Side-chain replacements in an antibody Fv designed against ribonuclease P protein component 4

The target was ribonuclease P protein component 4 from Methanoplanus: MAAKKSSKTAFKKIAMERIDILFKNAGREFSNNPELSNRYVDIARRIAMRQRVRIPTEYKRKFCRNCHSYAVPGENMSVRIHRGKVIYRCSQCGYIRRIPINNGDRK

The starting Fv, numbered sequentially along each chain, was: VH: EVQLVESGGGVVQPGRSLRLSCAASGFTFSNYEMHWVRQAPGRGLEWVAVIYPIFGDTHYVDSVKGRFTISRDNSKNTLYLQMNSLRAEDTAVYFCASLFFPGGKASDYWGQGTLVTVSS VL: DIQMTQSPSSLSASVGDRVTITCRASQSISNELNWYQQKPGKAPNLLIFAASRLRSGVPSRFSGSGSGTEFTLTISSLQPEDFAAYYCLQRVQDPYTFGQGTRLEIK

Predicted complex (target, then binder):
Amino acid sequence: MAAKKSSKTAFKKIAMERIDILFKNAGREFSNNPELSNRYVDIARRIAMRQRVRIPTEYKRKFCRNCHSYAVPGENMSVRIHRGKVIYRCSQCGYIRRIPINNGDRK
Amino acid sequence: EVQLVESGGGVVQPGRSLRLSCAASGFTFSNYEMHWVRQAPGRGLEWVAVIYPIFGDTHYVDSVKGRFTISRDNSKNTLYLQMNSLRAEDTAVYFCASLFFPGGKASDYWGQGTLVTVSS
Amino acid sequence: DIQMTQSPSSLSASVGDRVTITCRASQSISNELNWYQQKPGKAPNLLIFAASRLRSGVPSRFSGSGSGTEFTLTISSLQPEDFAAYYCLQRVQDPYTFGQGTRLEIK
């Protein structure tokens, strides 16, 4: 039904806007209230799951995939380079992500 | 330290209304999603409703949609459940709960519950 | 709705036994599963979140495993205080759903 399809598209757009707001707020609050930053990540992840939208690539590196903590390199996430990969380690749970080094300028 | 205290339970006839309250303390209430979970006597747990922080979205189990309304007053640190058109199957202990996610203090908080009995 | 099927519904075991409780989801819930313990007349108490993460203060004899649709709670050496009901909960989408519960009785 056209009205039902239009409503689903509007819901997904709202979800994406809310995810953006939540990640921006998580960044702002981290230094003073990292617990609140973690809460914002959780809300964003739940919105994404409920509305079946993807969290934008720019935000995927801002939280631990395992424990879902908001991640700030040098604070609660270590970053090193090994054999052509960037190695991210969450200091909260020890989870390790390995991301191939591509042209960083292209994103 | 953290406390959630439910109130407003009691015995009511079918078709009547009842409003539950949950007083919260020991944490920043306005930042947390809040839930109602119920347990009929001798039965398992059933999730009833949630209200999210920030955007205020609400969601309900199908059996209570249109009859129950979850709400919150952040200035009073209080969660509410307005229960209309009560039925016998709504008889349960009603818990208020706050879920707490990993990355910080990895625990959730629950009240001790308030009994709602719906009978003639 | 996501159905959570928990087994067994009741279990008798002796102190020192290894016990296993299983929870199956009707569709994938990734790792968004919590395990709760409930003693008679008390509110539920969180044991495990994110399928396998032990809450601080919970004894190490409790462990959780699984991802997707099949999840397991294991008590490696049963203690008298473990007599309780156990529930799994999915939080991927509304309505959030509990398993039917498992009553663990100490022989």

All structures and effects on binding were predicted rather than measured, and they may be mistaken.

The first mutant, heavy G103D + light R91S, had a much lower predicted affinity than the starting design, which remained the parent. Heavy Gly103 had made a backbone hydrogen bond to target Asn38. Light Arg91 had formed a salt bridge with target Asp42 and, despite their like charges, packed against target Arg46 and made a backbone hydrogen bond to it. The mutant could not be placed reliably, but serine cannot keep a salt bridge, and losing glycine may have strained the loop.

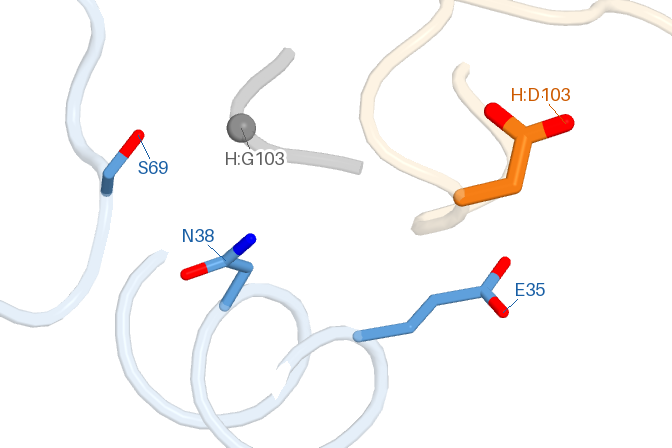
Heavy G103D overlaid on the parent's pose, with the old side chain in gray, the new one in orange and target Glu35, Asn38 and Ser69 in blue. Each close-up shows one of several predicted models, with close polar atoms joined by dashes; the text goes by what most predictions agree on, which may be fewer bonds.

Heavy L99G + light R53Y also lowered predicted affinity sharply. In the parent, light Arg53 rested against target Cys67, while heavy Leu99 had no consistent contact. No dependable pose emerged, so the cause was uncertain: glycine may have loosened the base of CDR-H3, or tyrosine may have fitted poorly beside the cysteine.

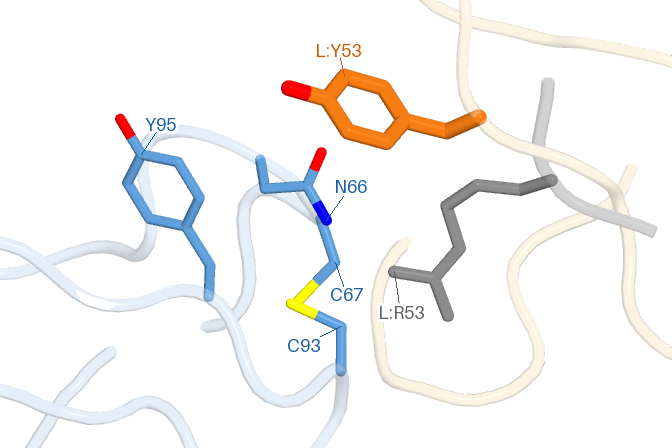
Light R53Y with target Asn66, Cys67, Cys93 and Tyr95.

With heavy F55Y + heavy P102I, predicted affinity was lower. Heavy Phe55 had lain against target Arg18, Ile21 and Leu22, whereas heavy Pro102 had only grazed target Asn38 and Cys67. A tyrosine hydroxyl could be costly to bury on that largely nonpolar patch, although the mutant's placement was too doubtful to show this.

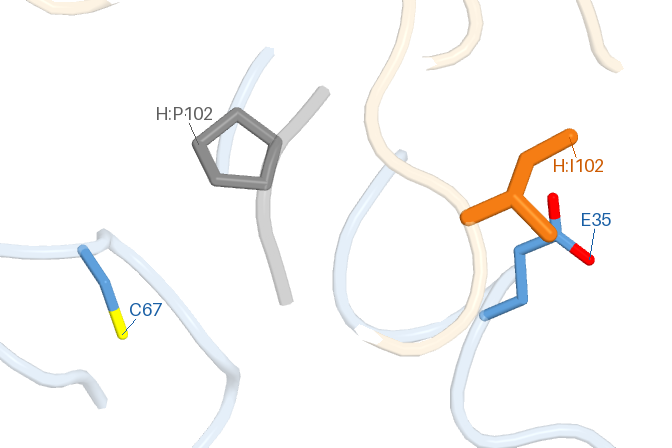
Heavy P102I overlaid on the parent's pose, with target Glu35 and Cys67.

The mutant heavy I54L + heavy F100R fell far below the parent in predicted affinity. Heavy Ile54 had packed against target Tyr40, and heavy Phe100 had lightly touched target Arg39. The new contacts could not be established. An arginine near target Arg39 would invite repulsion, and the different branching of leucine might have spoiled the fit against the tyrosine.

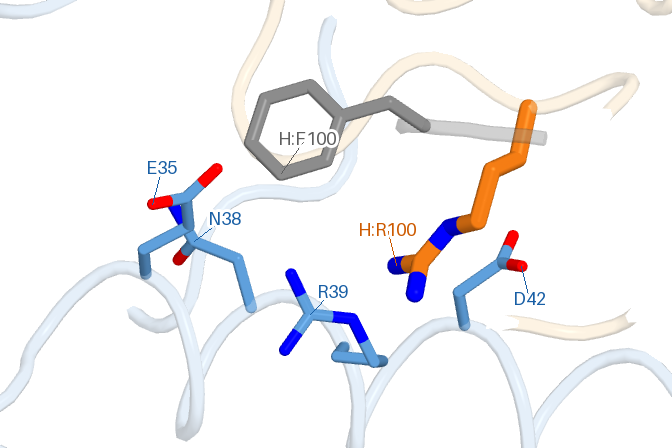
Heavy F100R with target Glu35, Asn38, Arg39 and Asp42.

Heavy L99I + heavy P102L left predicted affinity essentially unchanged, and the parent was retained. Heavy Ile99, like the leucine before it, made no lasting contact. Heavy Leu102 packed against target Asn38 and His68, where proline had made only glancing contacts, so a closer fit at this site did not necessarily bring a gain.

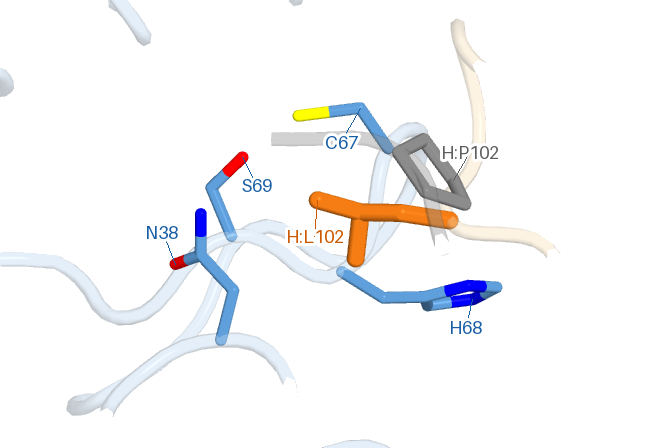
Heavy P102L with target Asn38, Cys67, His68 and Ser69.

Light N31Y + light D94Q gave a lower predicted affinity. Both original residues were peripheral, with light Asn31 brushing target Asn66 and His68 and light Asp94 brushing target Arg50. Such faint contacts explained little, and the mutant's pose was uncertain, though removing a negative charge near an arginine may have cost some attraction.

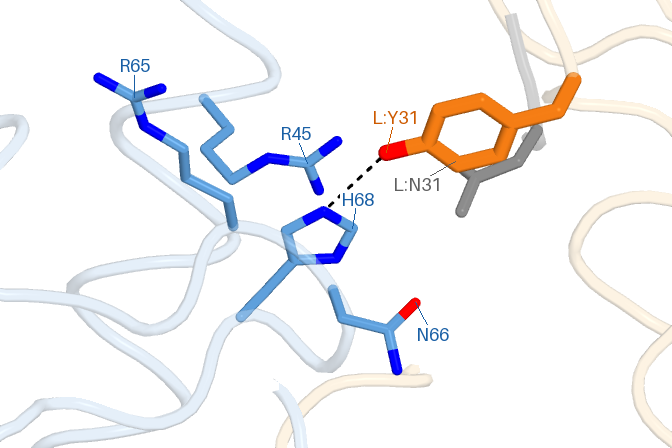
Light N31Y with target Arg45, Arg65, Asn66 and His68.

For heavy F101N + light V92D, predicted affinity was about level with the parent's, and neither replacement was kept. Heavy Asn101 lost the packing that phenylalanine had made against target Asp42. Light Asp92 skimmed target Arg46 and Met49, much as valine had skimmed target Met49 and Arg50. Either the aromatic contact was worth little, or the added charge near the arginines offset its loss.

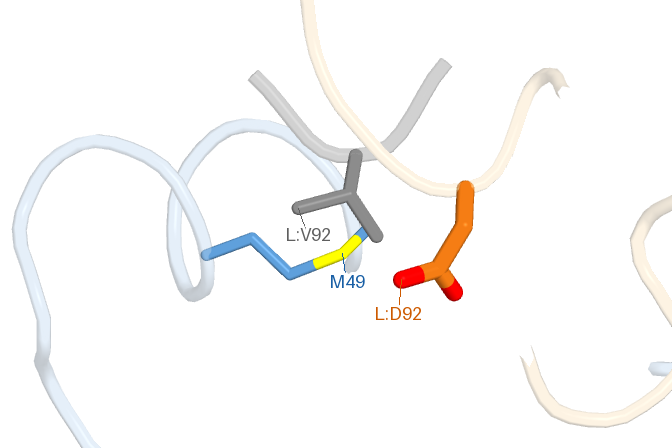
Light V92D with target Met49.

Heavy Y52R + heavy F55L produced a large drop in predicted affinity. Heavy Tyr52 had sat at the edge of target Arg46 and Arg50, probably an unfavorable place for another positive charge. Leucine at heavy position 55 remained hydrophobic but offered less surface to target Arg18, Ile21 and Leu22. Either could have contributed, and the mutant had no reliable pose to consult.

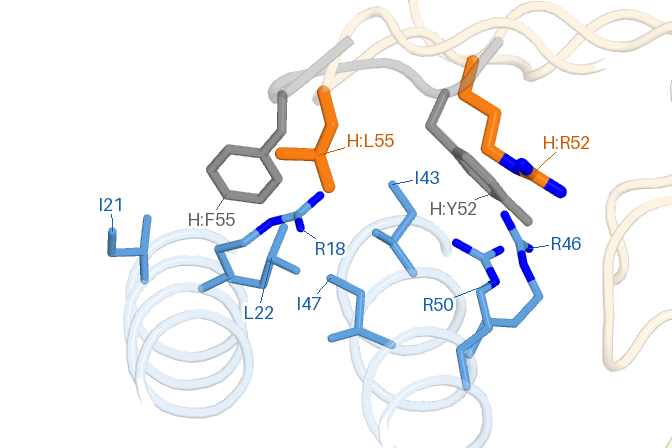
Heavy Y52R + heavy F55L with target Arg18, Ile21, Leu22, Ile43, Arg46, Ile47 and Arg50.

In heavy G103L + light D94A, predicted affinity was lower than in the parent. The complex was poorly defined, leaving the fate of the backbone hydrogen bond to target Asn38 unknown. Both replacements of heavy Gly103 had now accompanied losses, consistent with a need for glycine's small size or flexibility. So had both replacements of light Asp94, however, each of which removed the charge near target Arg50.

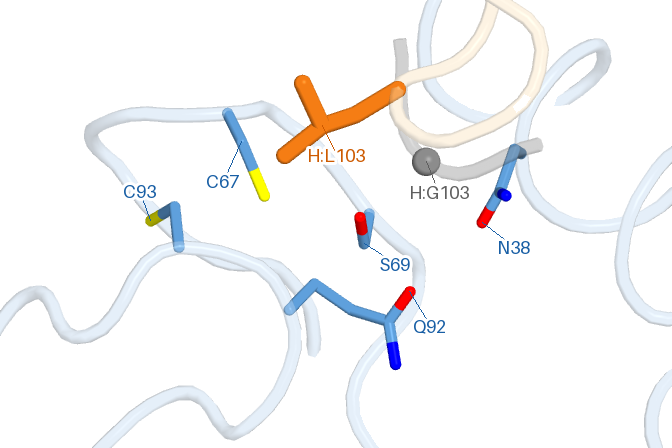
Heavy G103L overlaid on the parent's pose, with target Asn38, Cys67, Ser69, Gln92 and Cys93.

Heavy D57N + heavy L99Y reduced predicted affinity greatly. Heavy Asp57 had formed salt bridges with target Arg18 and Arg50, which asparagine, similar in shape but neutral, cannot reproduce. That was a plausible cause, although the mutant could not be positioned with confidence and a bulky tyrosine at heavy position 99 might also have disturbed CDR-H3.

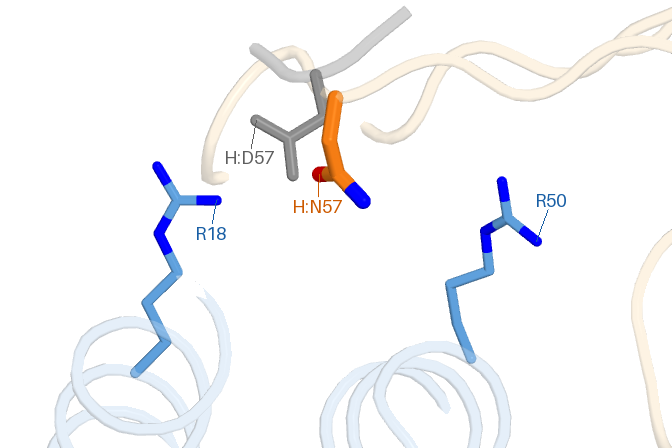
Heavy D57N with target Arg18 and Arg50.

The combination heavy F55N + heavy L99I was lower in predicted affinity. Its contacts were unresolved, but heavy L99I had already appeared in a neutral mutant, so suspicion fell on heavy F55N. A small polar amide would be a poor substitute for a phenyl ring against target Ile21 and Leu22.

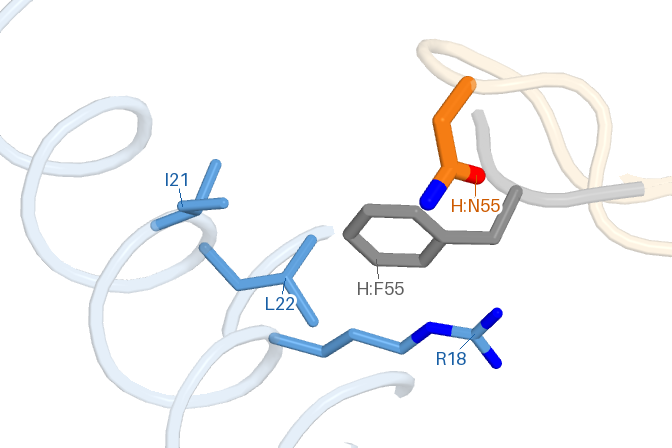
Heavy F55N with target Arg18, Ile21 and Leu22.

With heavy E33L + heavy F55E, predicted affinity fell steeply. Heavy Glu33 had lain close to the like charge of target Asp42, so its removal might have offered relief. Glutamate at heavy position 55, however, would bring a charge to the nonpolar patch, a cost that nearby target Arg18 might not repay. No trustworthy pose was obtained, and the two effects could not be separated.

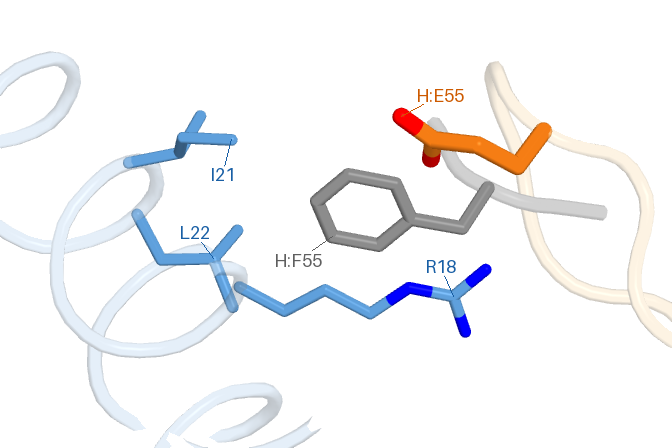
Heavy F55E overlaid on the parent's pose, with target Arg18, Ile21 and Leu22.

Heavy P102M + heavy G104K made no appreciable difference to predicted affinity, and the starting design continued as the parent. Heavy Met102 packed against target Asn38, while heavy Lys104 lost the faint contact that glycine had made with the same residue. This part of CDR-H3 appeared to accommodate long side chains without profiting from them.

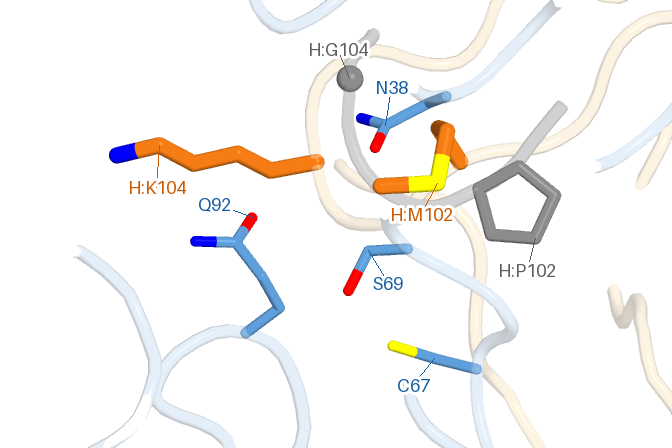
Heavy P102M + heavy G104K with target Asn38, Cys67, Ser69 and Gln92.

Heavy P102A + light V92A gave a higher predicted affinity and became the new parent. Heavy Ala102 settled against target Asn38, which proline had only grazed, and light Ala92 made marginal contact with target Arg46 and Met49. Elsewhere, light Asp94 gained a salt bridge to target Arg46 and light Arg53 packed against target Cys93, although light Arg91 came near the like charge of target Arg45. The smaller side chains may have let their neighbors approach more favorably, but neither replacement could be credited alone.

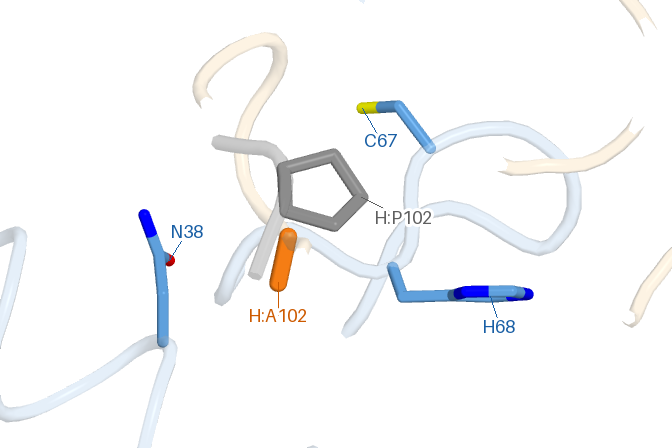
Heavy P102A with target Asn38, Cys67 and His68.

On this parent, heavy F55D + heavy F100N led to a far lower predicted affinity and was discarded. Heavy Phe55 had been packing against target Arg18, Leu22 and Ile47, and heavy Phe100 against target Asn38, Arg39 and Asp42. The mutant found no well-defined pose, plausibly because short polar side chains could not cover the surfaces left by the rings.

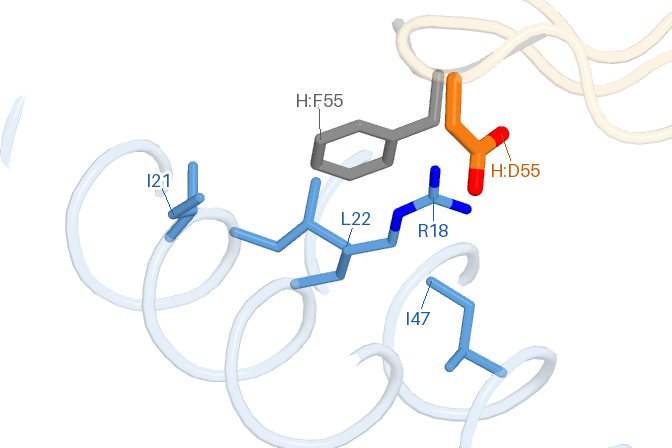
Heavy F55D overlaid on the parent's pose, with target Arg18, Ile21, Leu22 and Ile47.

With heavy N31L + light N31Q, predicted affinity rose, and both replacements were carried forward. Heavy Leu31 kept the asparagine's contact with target Leu36 and its backbone hydrogen bond to target Arg39, and it added packing against that arginine. Leucine probably suited the nonpolar surface offered by a leucine and an arginine's aliphatic stem. Light Gln31 gave up the asparagine's hydrogen bond to the backbone of target Asn66.

The pose also shifted. Heavy Glu33 exchanged its proximity to target Asp42 for a salt bridge with target Arg46, and heavy Ile54 gained contact with target Ile43, while hydrogen bonds from heavy Tyr32 to target Arg39 and from heavy Tyr52 to target Arg46 were lost. The benefit may therefore have come from the rearrangement as much as from either new side chain.

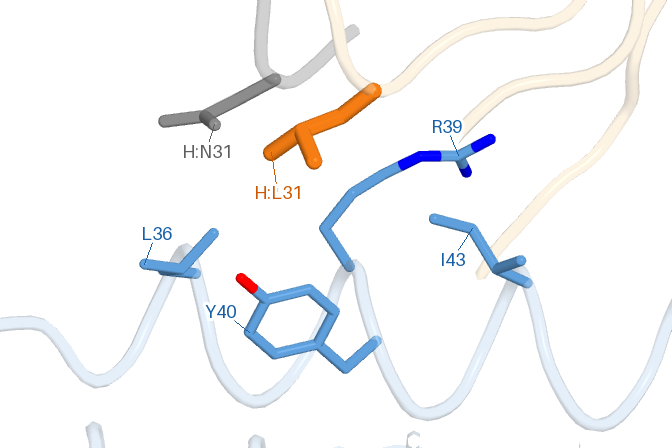
Heavy N31L with target Leu36, Arg39, Tyr40 and Ile43.

Heavy Y32R + heavy Y52F had a much lower predicted affinity than this new parent and was not kept. Heavy Tyr32 had packed against target Arg39, whereas heavy Arg32 set a like charge beside it. Heavy Phe52 still lay against target Arg50 but lacked the hydroxyl that had hydrogen-bonded to it. Heavy Leu31 also lost its packing against target Arg39, and heavy Glu33 returned to the vicinity of target Asp42. Together, these changes apparently outweighed a regained salt bridge between heavy Asp57 and target Arg50.

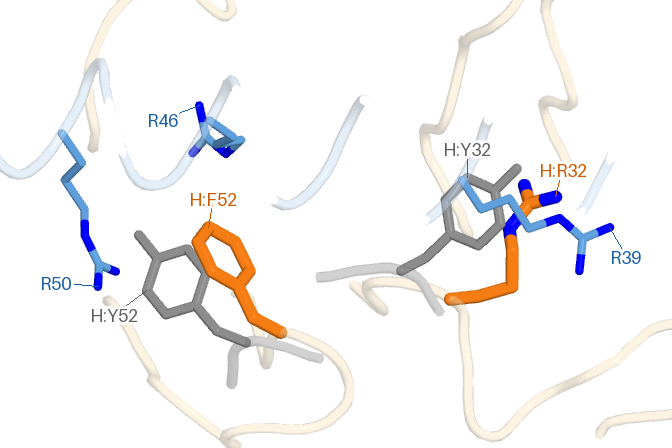
Heavy Y32R + heavy Y52F with target Arg39, Arg46 and Arg50.

The best design thus carried heavy N31L + heavy P102A + light N31Q + light V92A. Its predicted affinity was far higher than that of the starting Fv, and its interface was modelled with moderate confidence.

Its sequence was: VH: EVQLVESGGGVVQPGRSLRLSCAASGFTFSLYEMHWVRQAPGRGLEWVAVIYPIFGDTHYVDSVKGRFTISRDNSKNTLYLQMNSLRAEDTAVYFCASLFFAGGKASDYWGQGTLVTVSS VL: DIQMTQSPSSLSASVGDRVTITCRASQSISQELNWYQQKPGKAPNLLIFAASRLRSGVPSRFSGSGSGTEFTLTISSLQPEDFAAYYCLQRAQDPYTFGQGTRLEIK

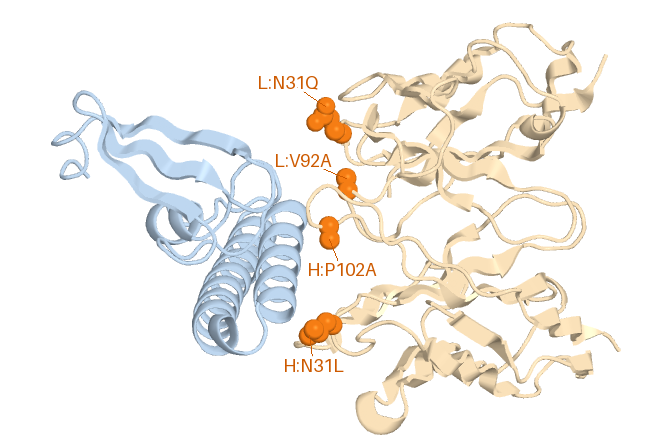
The whole final complex, with the target in pale blue, the binder in pale orange and the side chains that differ from the start as orange spheres.

Overall, the predictions favored a binder that laid hydrophobic side chains on the target's helices and met their arginines with acids and hydrogen bonds. The packing came from heavy Phe55 on target Arg18, Ile21, Leu22 and Ile47, heavy Pro53 and Ile54 around target Tyr40 and Ile43, and heavy Leu31 and Tyr32 around target Leu36 and Arg39. Heavy Asp57, heavy Glu33 and light Asp94 paired with target Arg18, Arg46 and Arg50, respectively. Heavy Tyr52 hydrogen-bonded to target Arg50 and light Tyr96 to target Arg46, while heavy Gly103 and light Arg91 supplied backbone hydrogen bonds. Alanine sufficed at heavy position 102 and light position 92, where mutants with larger replacements brought no gain.

The predictions disfavored new arginines facing the target's own, at heavy positions 32, 52 and 100, and the loss of the acids at heavy position 57 and light position 94. They also favored keeping heavy Gly103 and especially heavy Phe55, since predicted affinity was lower in every mutant that replaced either. Because replacements were always made in pairs, these preferences for individual positions remained inferences.